Researcher: Which surface of the target, an acyl carrier protein from Brevibacillus, does this 71-residue minibinder cover?

Target: MLMMENREGIKQSLLELIGDLIEQPLGEEAVDEPFAALGVDSLMSLQVAVHLEREFGVHFSEEEIAAVSKLSDLLALIDAKNE

Starting binder: SMSEERKRRRVNALMKLFEELHEDGKKQGKDVSKEILKSYFRIMEKALKKDNYPEELIKEVPEFAKKLLRQ

In silico complex, binder last:
Amino acid sequence: MLMMENREGIKQSLLELIGDLIEQPLGEEAVDEPFAALGVDSLMSLQVAVHLEREFGVHFSEEEIAAVSKLSDLLALIDAKNE
Amino acid sequence: SMSEERKRRRVNALMKLFEELHEDGKKQGKDVSKEILKSYFRIMEKALKKDNYPEELIKEVPEFAKKLLRQ
Repeated sequence: MLMMENREGIKQSLLELIGDLIEQPLGEEAVDEPFAALGVDSLMSLQVAVHLEREFGVHFSEEEIAAVSKLSDLLALIDAKNE
Repeated sequence: SMSEERKRRRVNALMKLFEELHEDGKKQGKDVSKEILKSYFRIMEKALKKDNYPEELIKEVPEFAKKLLRQ
């Protein structure tokens, strides 16, 4: 589950997932880019949250999902849940 | 702007993910997944409206939710 996956691996998986959704490969530079600037819309953000729920057991509240505006926000939430 | 065909595929893909999440919860004998799914359905409906998806696709969300959560 989340504790069996390293944080770097989660980040790379998310870059790949988001890249597939927007149909543009993403590198490390995208971690701090606003989702809006990358073309990540509200539905894509929800898809990412659901994928994380299924694959890593990470649950996000409606408030948490609404507060995420970039990948680094999502990674910070994952870090907080792993404490 | 995204084509109508692509929008339908994205809606279907997310609904499939909801089915899979629900099945995971059922195998574990837990009702926690129903509250999570209710929250995700609300978020989904809001997102589709915000992103101007076709009305017929938006109307499918509550119907799908009703059927899935009854199980």

Modeller: Two binder helices cover a mostly helical patch. The target's Leu43, Leu46, Val50 and Ile65 form its hydrophobic middle, bordered by the charged Asp41, Glu53, Arg54 and Glu62. All the structures and outcomes here come from a model, so they are plausible predictions that no experiment has checked.

Researcher: What happens if the binder takes p.Leu48Tyr and p.Tyr53Trp?

Modeller: It is far less likely to bind, by the model. Position 48 in the second helix and 53 in the following loop touch the target's Leu43 before and after, but the binder's Leu14 loses that contact. The larger rings may crowd this spot. The starting design remains the running best.

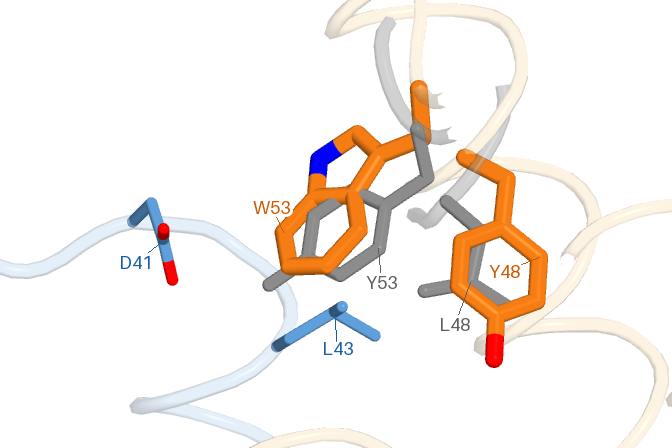
p.Leu48Tyr and p.Tyr53Trp beside the target's Asp41 and Leu43, with old side chains gray, new ones orange and target residues blue. Here and below, any dashes link polar atoms that lie close in one sampled model; only those that persist from model to model count as bonds in the text.

Researcher: And p.Tyr40Asp with p.Lys46Tyr, both in the second helix?

Modeller: The model rates binding less likely. The binder's Tyr40 lies against the target's Leu46, Val50 and Ile65 and hydrogen-bonds to Glu53. Aspartate gives that up and sets a negative charge near Glu53. Tyrosine at 46 forfeits a salt bridge to the target's Glu62. Either loss could matter, and neither mutation stays.

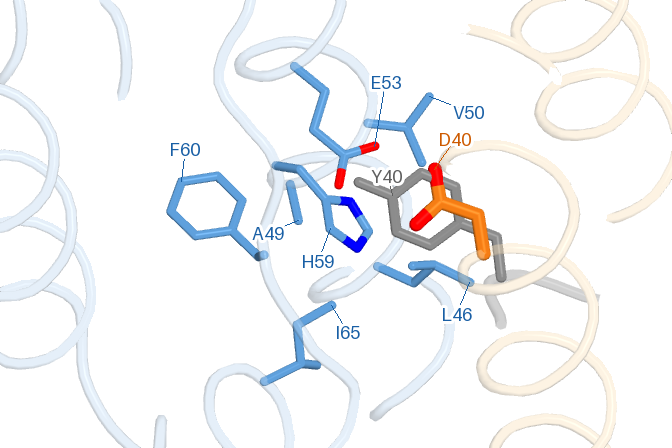
p.Tyr40Asp among the target's Leu46, Val50, Glu53 and Ile65.

Researcher: What about p.Glu20Tyr and p.Met44Ile?

Modeller: Predicted binding becomes much less likely, so both are dropped. In the running best, the binder's Glu20 forms a salt bridge with the target's Arg54, and its Met44 rests against the target's Leu46. The model cannot place this variant reliably, so its contacts offer no explanation.

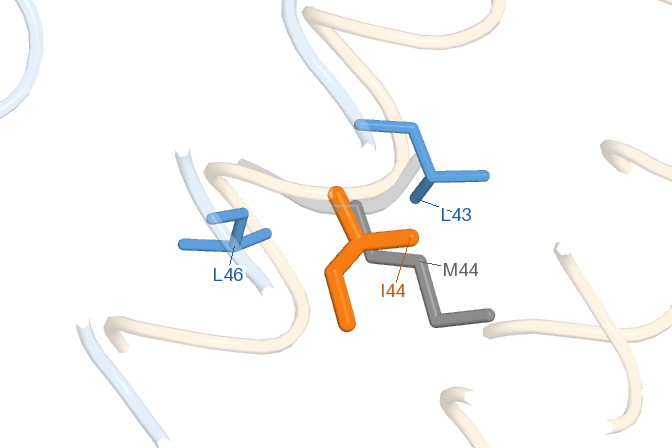
p.Met44Ile with the target's Leu43 and Leu46.

Researcher: Does p.Ser39Asp with p.Lys50Arg change anything?

Modeller: The modelled chance of binding hardly moves. Binder position 39 goes from grazing the target's Glu62 to grazing His59, while either side chain at 50 only brushes the target's Ser42. Little is gained or lost at these edges, and the running best stands.

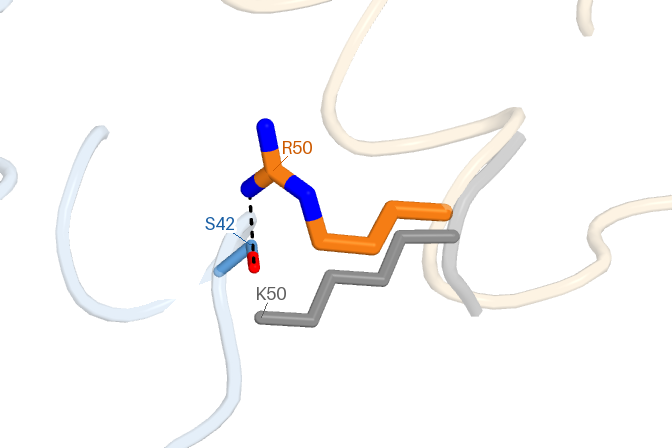
p.Lys50Arg near the target's Ser42.

Researcher: How does the binder fare with p.Arg10Trp and p.Met44Tyr?

Modeller: It is less likely to bind, by the model. Tryptophan in the first helix keeps arginine's contact with the target's Met44 and reaches Leu21, but cannot form the salt bridge to Asp41. Tyrosine adds the target's Leu43 to its Leu46 contact, while the binder's Leu17 leaves the target's Val50 and His51. The added bulk apparently fails to repay those losses, and neither mutation is kept.

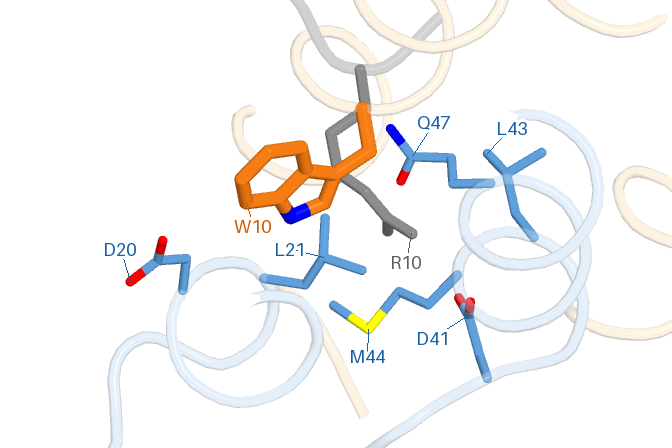
p.Arg10Trp with the target's Leu21, Asp41 and Met44.

Researcher: What do p.Leu14Met and p.Asp51Glu do?

Modeller: They make binding more likely in the model, and this becomes the running best. Methionine in the first helix retains leucine's contacts with the target's Leu43, Leu46 and Gln47. Glutamate, like aspartate, sits near the target's negative Asp41, but with an extra carbon it touches that residue and hydrogen-bonds to the side chain and backbone of Ser42. That reach may help, though the credit belongs to the pair.

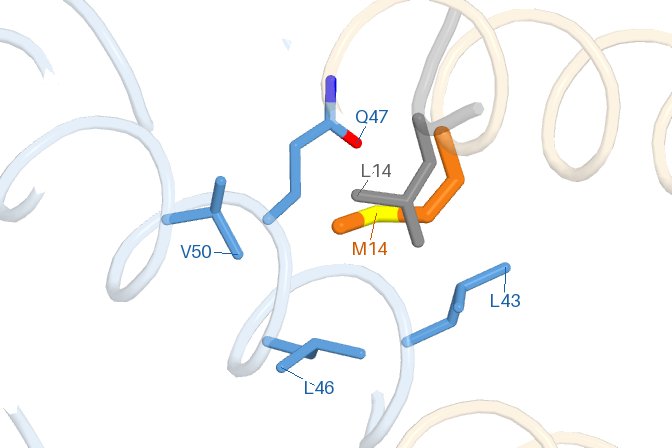
p.Leu14Met against the target's Leu43, Leu46, Gln47 and Val50.

Researcher: From there, what about p.Leu48Met and p.Glu51Gln?

Modeller: Binding is about as likely as before, by the model. Methionine preserves the contact with the target's Leu43. Neutral glutamine replaces the like-charge pairing with a hydrogen bond to the target's Asp41, and bonds to the backbone of Ser42 and Leu43. With no net gain, the running best keeps Leu48 and Glu51.

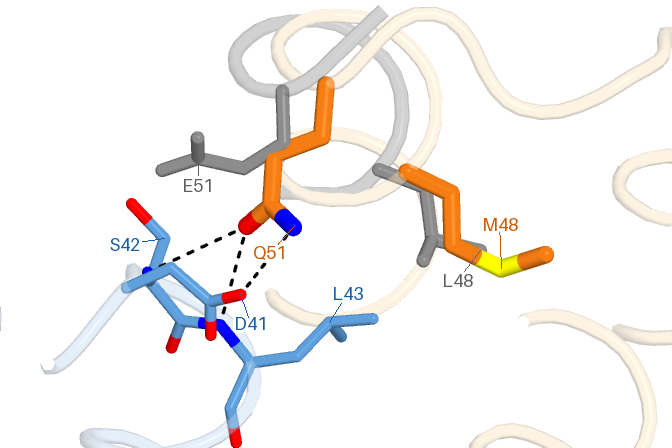
p.Leu48Met and p.Glu51Gln beside the target's Asp41, Ser42 and Leu43.

Researcher: And p.Glu5Ala with p.Phe18Leu, in the first helix?

Modeller: This variant is more likely to bind, by the model, and both mutations carry forward. Position 5 has no lasting contact with the target either way, and leucine meets the target's Val50 as phenylalanine does. The contacts don't explain the gain, although alanine generally favors helices and leucine might fit more easily.

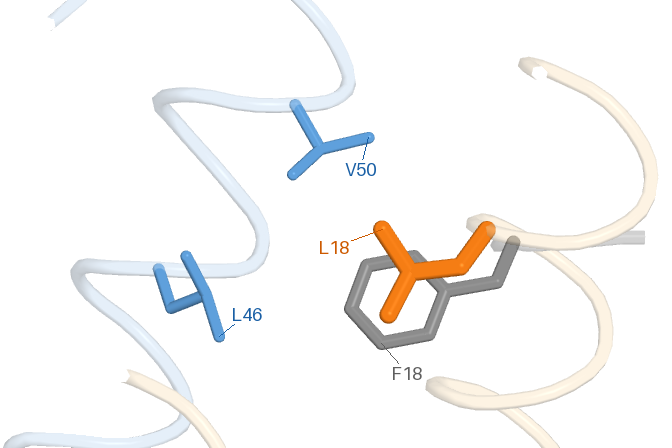
p.Phe18Leu near the target's Leu46 and Val50.

Researcher: Suppose the binder takes p.Asp24Ile and p.Glu51Arg.

Modeller: The predicted likelihood of binding falls, so neither stays. Isoleucine touches the target's Arg54 but loses aspartate's salt bridge to it. Arginine gains a salt bridge to the target's Asp41 while surrendering the hydrogen bonds to Ser42. The binder's Tyr40 also loses a hydrogen bond to the target's His59. One new charge pair seems insufficient compensation.

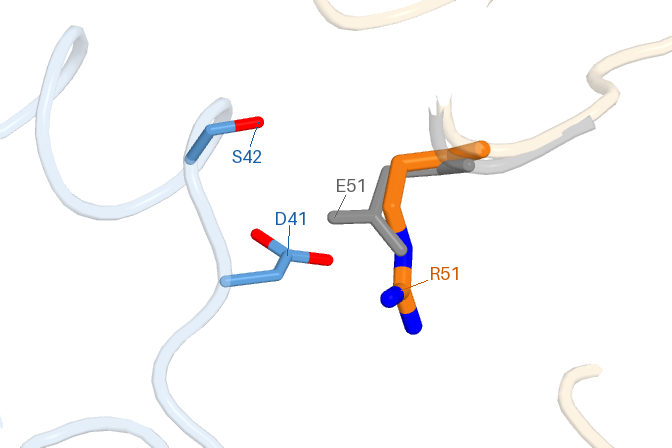
p.Glu51Arg beside the target's Asp41 and Ser42.

Researcher: What follows from p.Arg6Glu and p.Arg42Lys?

Modeller: The model finds binding neither more nor less likely. Binder position 6 makes no persistent contact with either charge, and lysine, positive like arginine, maintains the salt bridge to the target's Glu62. The running best is unchanged.

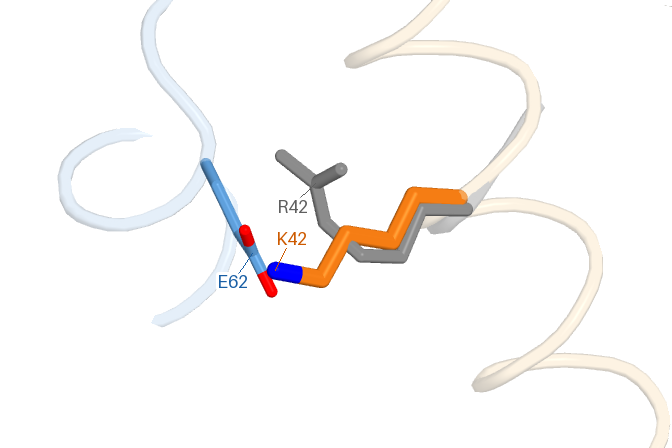
p.Arg42Lys with the target's Glu62.

Researcher: How about p.Tyr40Ser with p.Ile43Tyr?

Modeller: That pair is less likely to bind, by the model, and is set aside. Tyrosine at 43 extends isoleucine's contacts with the target's Leu46 and Glu62 to Ser42, Ile65 and Ala66. But little serine only skims the target's Leu46 and Val50 and loses the hydrogen bonds to Glu53 and His59. The binder's Glu51 also lets go of the target's Ser42. A ring at 43 seems not to replace the one at 40.

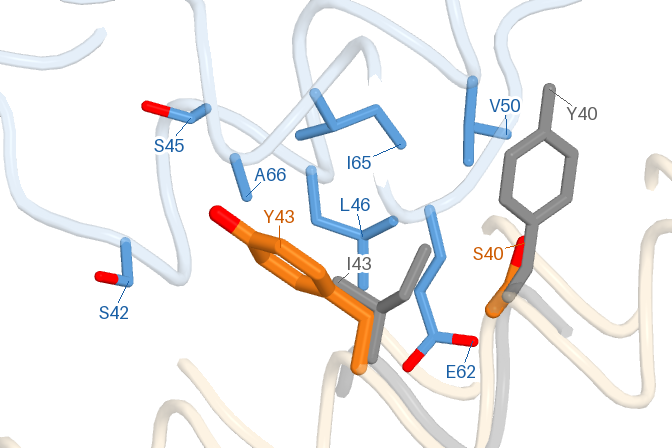
p.Tyr40Ser and p.Ile43Tyr with the target's Ser42, Leu46, Val50, Glu62 and Ile65.

Researcher: And p.Leu17Ile with p.Arg42His?

Modeller: Predicted binding is about equally likely, and the running best stands. Isoleucine keeps the target's Gln47 and Val50 but loses His51. Histidine merely grazes the target's Glu62, which suggests that the salt bridge from binder position 42 is dispensable here.

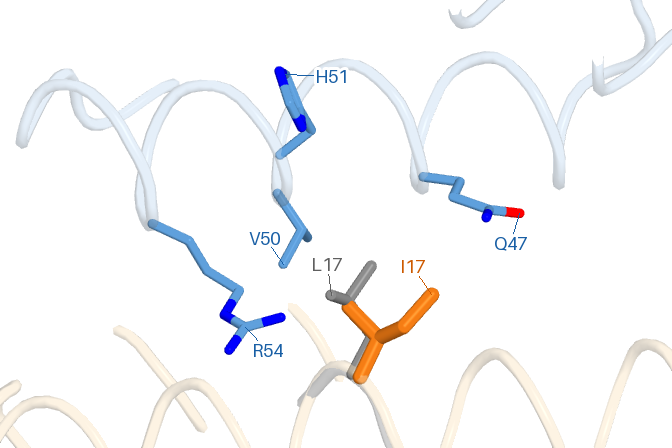
p.Leu17Ile near the target's Gln47, Val50 and His51.

Researcher: What is the effect of p.Arg10Tyr and p.Glu51Phe?

Modeller: Binding is far less likely, by the model, so both are discarded. Both rings meet the target's Leu43, with tyrosine hydrogen-bonding to its backbone, but the salt bridge to Asp41 and the bonds to Ser42 vanish. The binder's Met14 also loses the target's Leu43, and its Tyr40 loses Leu46. Aromatic bulk at this polar edge may disturb the central packing.

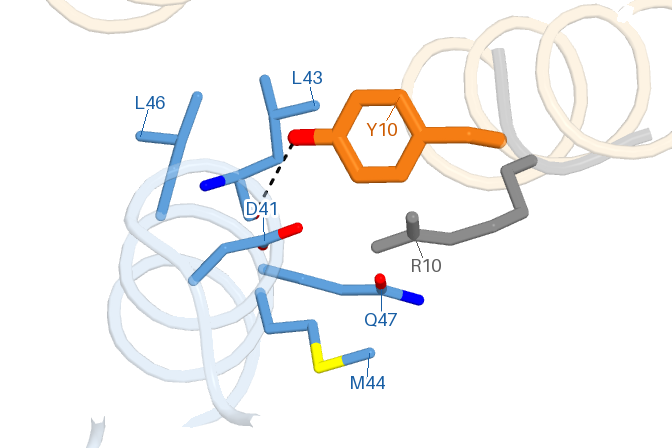
p.Arg10Tyr with the target's Asp41, Leu43 and Met44.

Researcher: What about p.Tyr40Gln and p.Glu51Val?

Modeller: The modelled chance of binding drops sharply. Glutamine retains a hydrogen bond to the target's Glu53, but not the ring's contacts with Leu46, Val50 and His59. Valine touches the target's Asp41, but its side chain cannot hydrogen-bond to Ser42. Thinning both sites together is the probable cost, and neither mutation is kept.

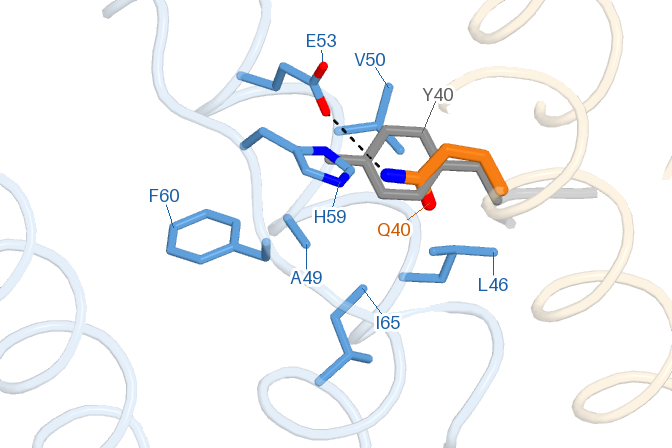
p.Tyr40Gln among the target's Leu46, Val50, Glu53 and His59.

Researcher: And p.Glu20Asp with p.Glu51Lys?

Modeller: By the model, this is roughly as likely to bind as the running best, which stays. Aspartate preserves the salt bridge to the target's Arg54. Lysine makes only a glancing contact with the target's Asp41 and no bonds to Ser42, so those bonds appear not to be essential.

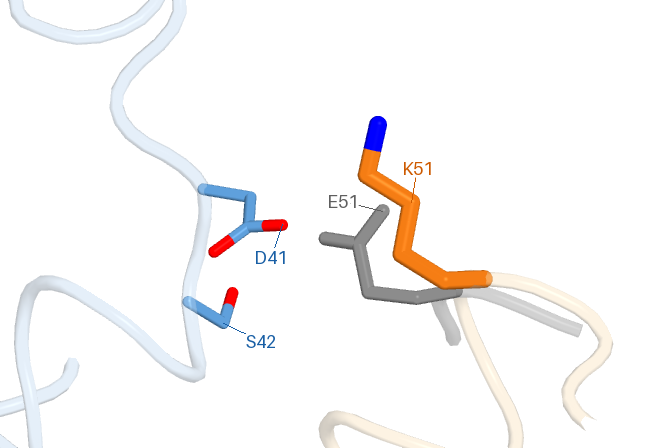
p.Glu51Lys near the target's Asp41 and Ser42.

Researcher: Where do p.Ala47Glu and p.Tyr53Glu lead?

Modeller: To a binder that the model considers much less likely to bind. Glutamate at 47 adds a hydrogen bond to alanine's contact with the target's Ser42, while position 53 loses its light touch on Leu43. The binder's Leu48 also leaves the target's Leu43, and its Glu51 loses its hold on Asp41 and the Ser42 backbone. Extra size and negative charge may unsettle this corner. Both mutations are dropped.

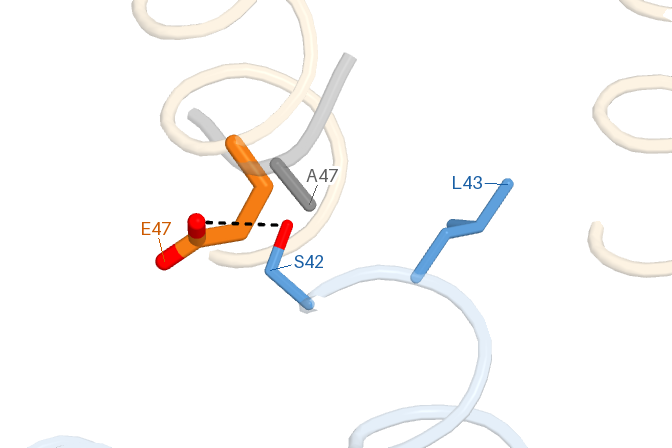
p.Ala47Glu beside the target's Ser42 and Leu43.

Researcher: What do p.Leu17Asp and p.Tyr40Lys give?

Modeller: Essentially no change in the predicted likelihood of binding, so the running best holds. Aspartate largely gives up leucine's contacts with the target's Gln47, Val50 and His51. Lysine lays its long chain against the target's Val50 and Ile65, forms a salt bridge with Glu53, and hydrogen-bonds to His59 and the Phe60 backbone. It seems to supply tyrosine's mix of nonpolar and polar contacts, and might mask a loss at 17.

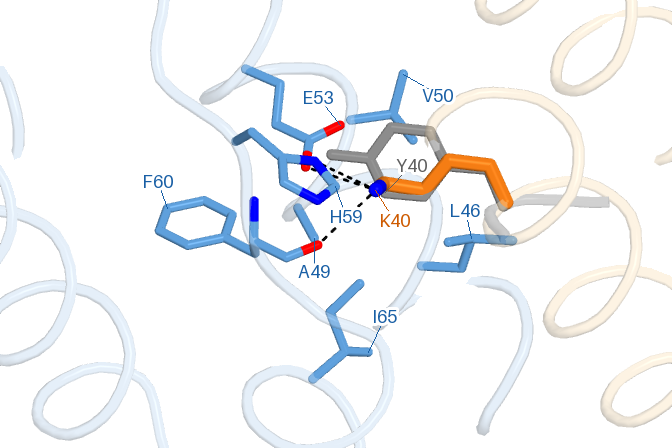
p.Tyr40Lys among the target's Val50, Glu53, His59, Phe60 and Ile65.

Researcher: And p.Ile43Met with p.Tyr53Phe?

Modeller: The binder is more likely to bind, by the model, and both mutations join the running best. Flexible methionine keeps the target's Leu46 and Glu62 and also reaches Ile65, while phenylalanine brushes Leu43 as tyrosine does. The added reach may help, but the mutations aren't separated. The gain comes despite the binder's Tyr40 losing its bond to the target's His59, and its Met44 leaving Leu46.

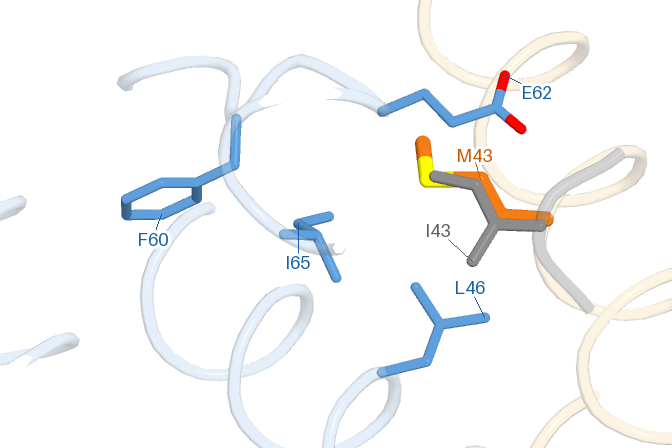
p.Ile43Met with the target's Leu46, Phe60, Glu62 and Ile65.

Researcher: Which design is best overall?

Modeller: That one, which carries p.Glu5Ala, p.Leu14Met, p.Phe18Leu, p.Ile43Met, p.Asp51Glu and p.Tyr53Phe. The model places it confidently and finds it far more likely to bind than the start.

Final binder: SMSEARKRRRVNAMMKLLEELHEDGKKQGKDVSKEILKSYFRMMEKALKKENFPEELIKEVPEFAKKLLRQ

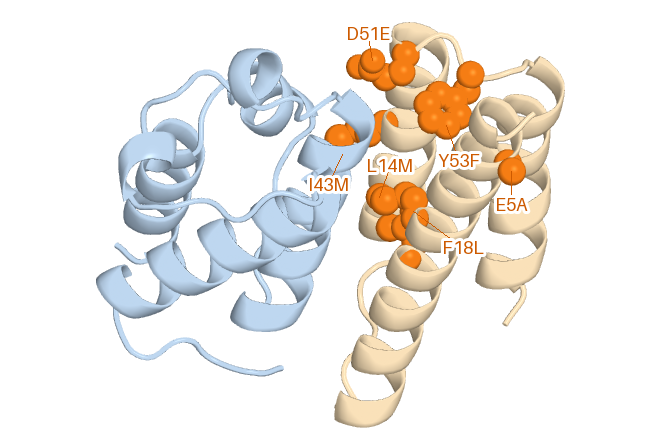
The final complex, with the target pale blue, the binder pale orange and side chains that differ from the start as orange spheres.

Researcher: So what does this target want from a binder?

Modeller: The predictions favor medium-sized hydrophobic side chains over the target's Leu43, Leu46, Val50 and Ile65, supplied by the binder's Met14, Leu18, Leu21, Met43 and Leu48. Binder position 40 appears to need both nonpolar contact and a polar tip for the target's Glu53, as tyrosine or lysine provides.

Around the rim, they favor the binder's Arg10 facing the target's Asp41, and acidic residues at 20 and 24 facing the target's Arg54. The binder's Arg42 and Lys46 meet the target's Glu62, though 42 tolerates change. Glutamate suits binder position 51, with glutamine and lysine tolerated, alongside a small Ala47 and phenylalanine at 53.

The predictions disfavor variants that bring extra aromatic bulk around the target's Asp41 and Leu43, put glutamates at binder positions 47 and 53, or place aspartate, serine or glutamine at 40. Since the mutations come in pairs, each single-position preference remains an inference.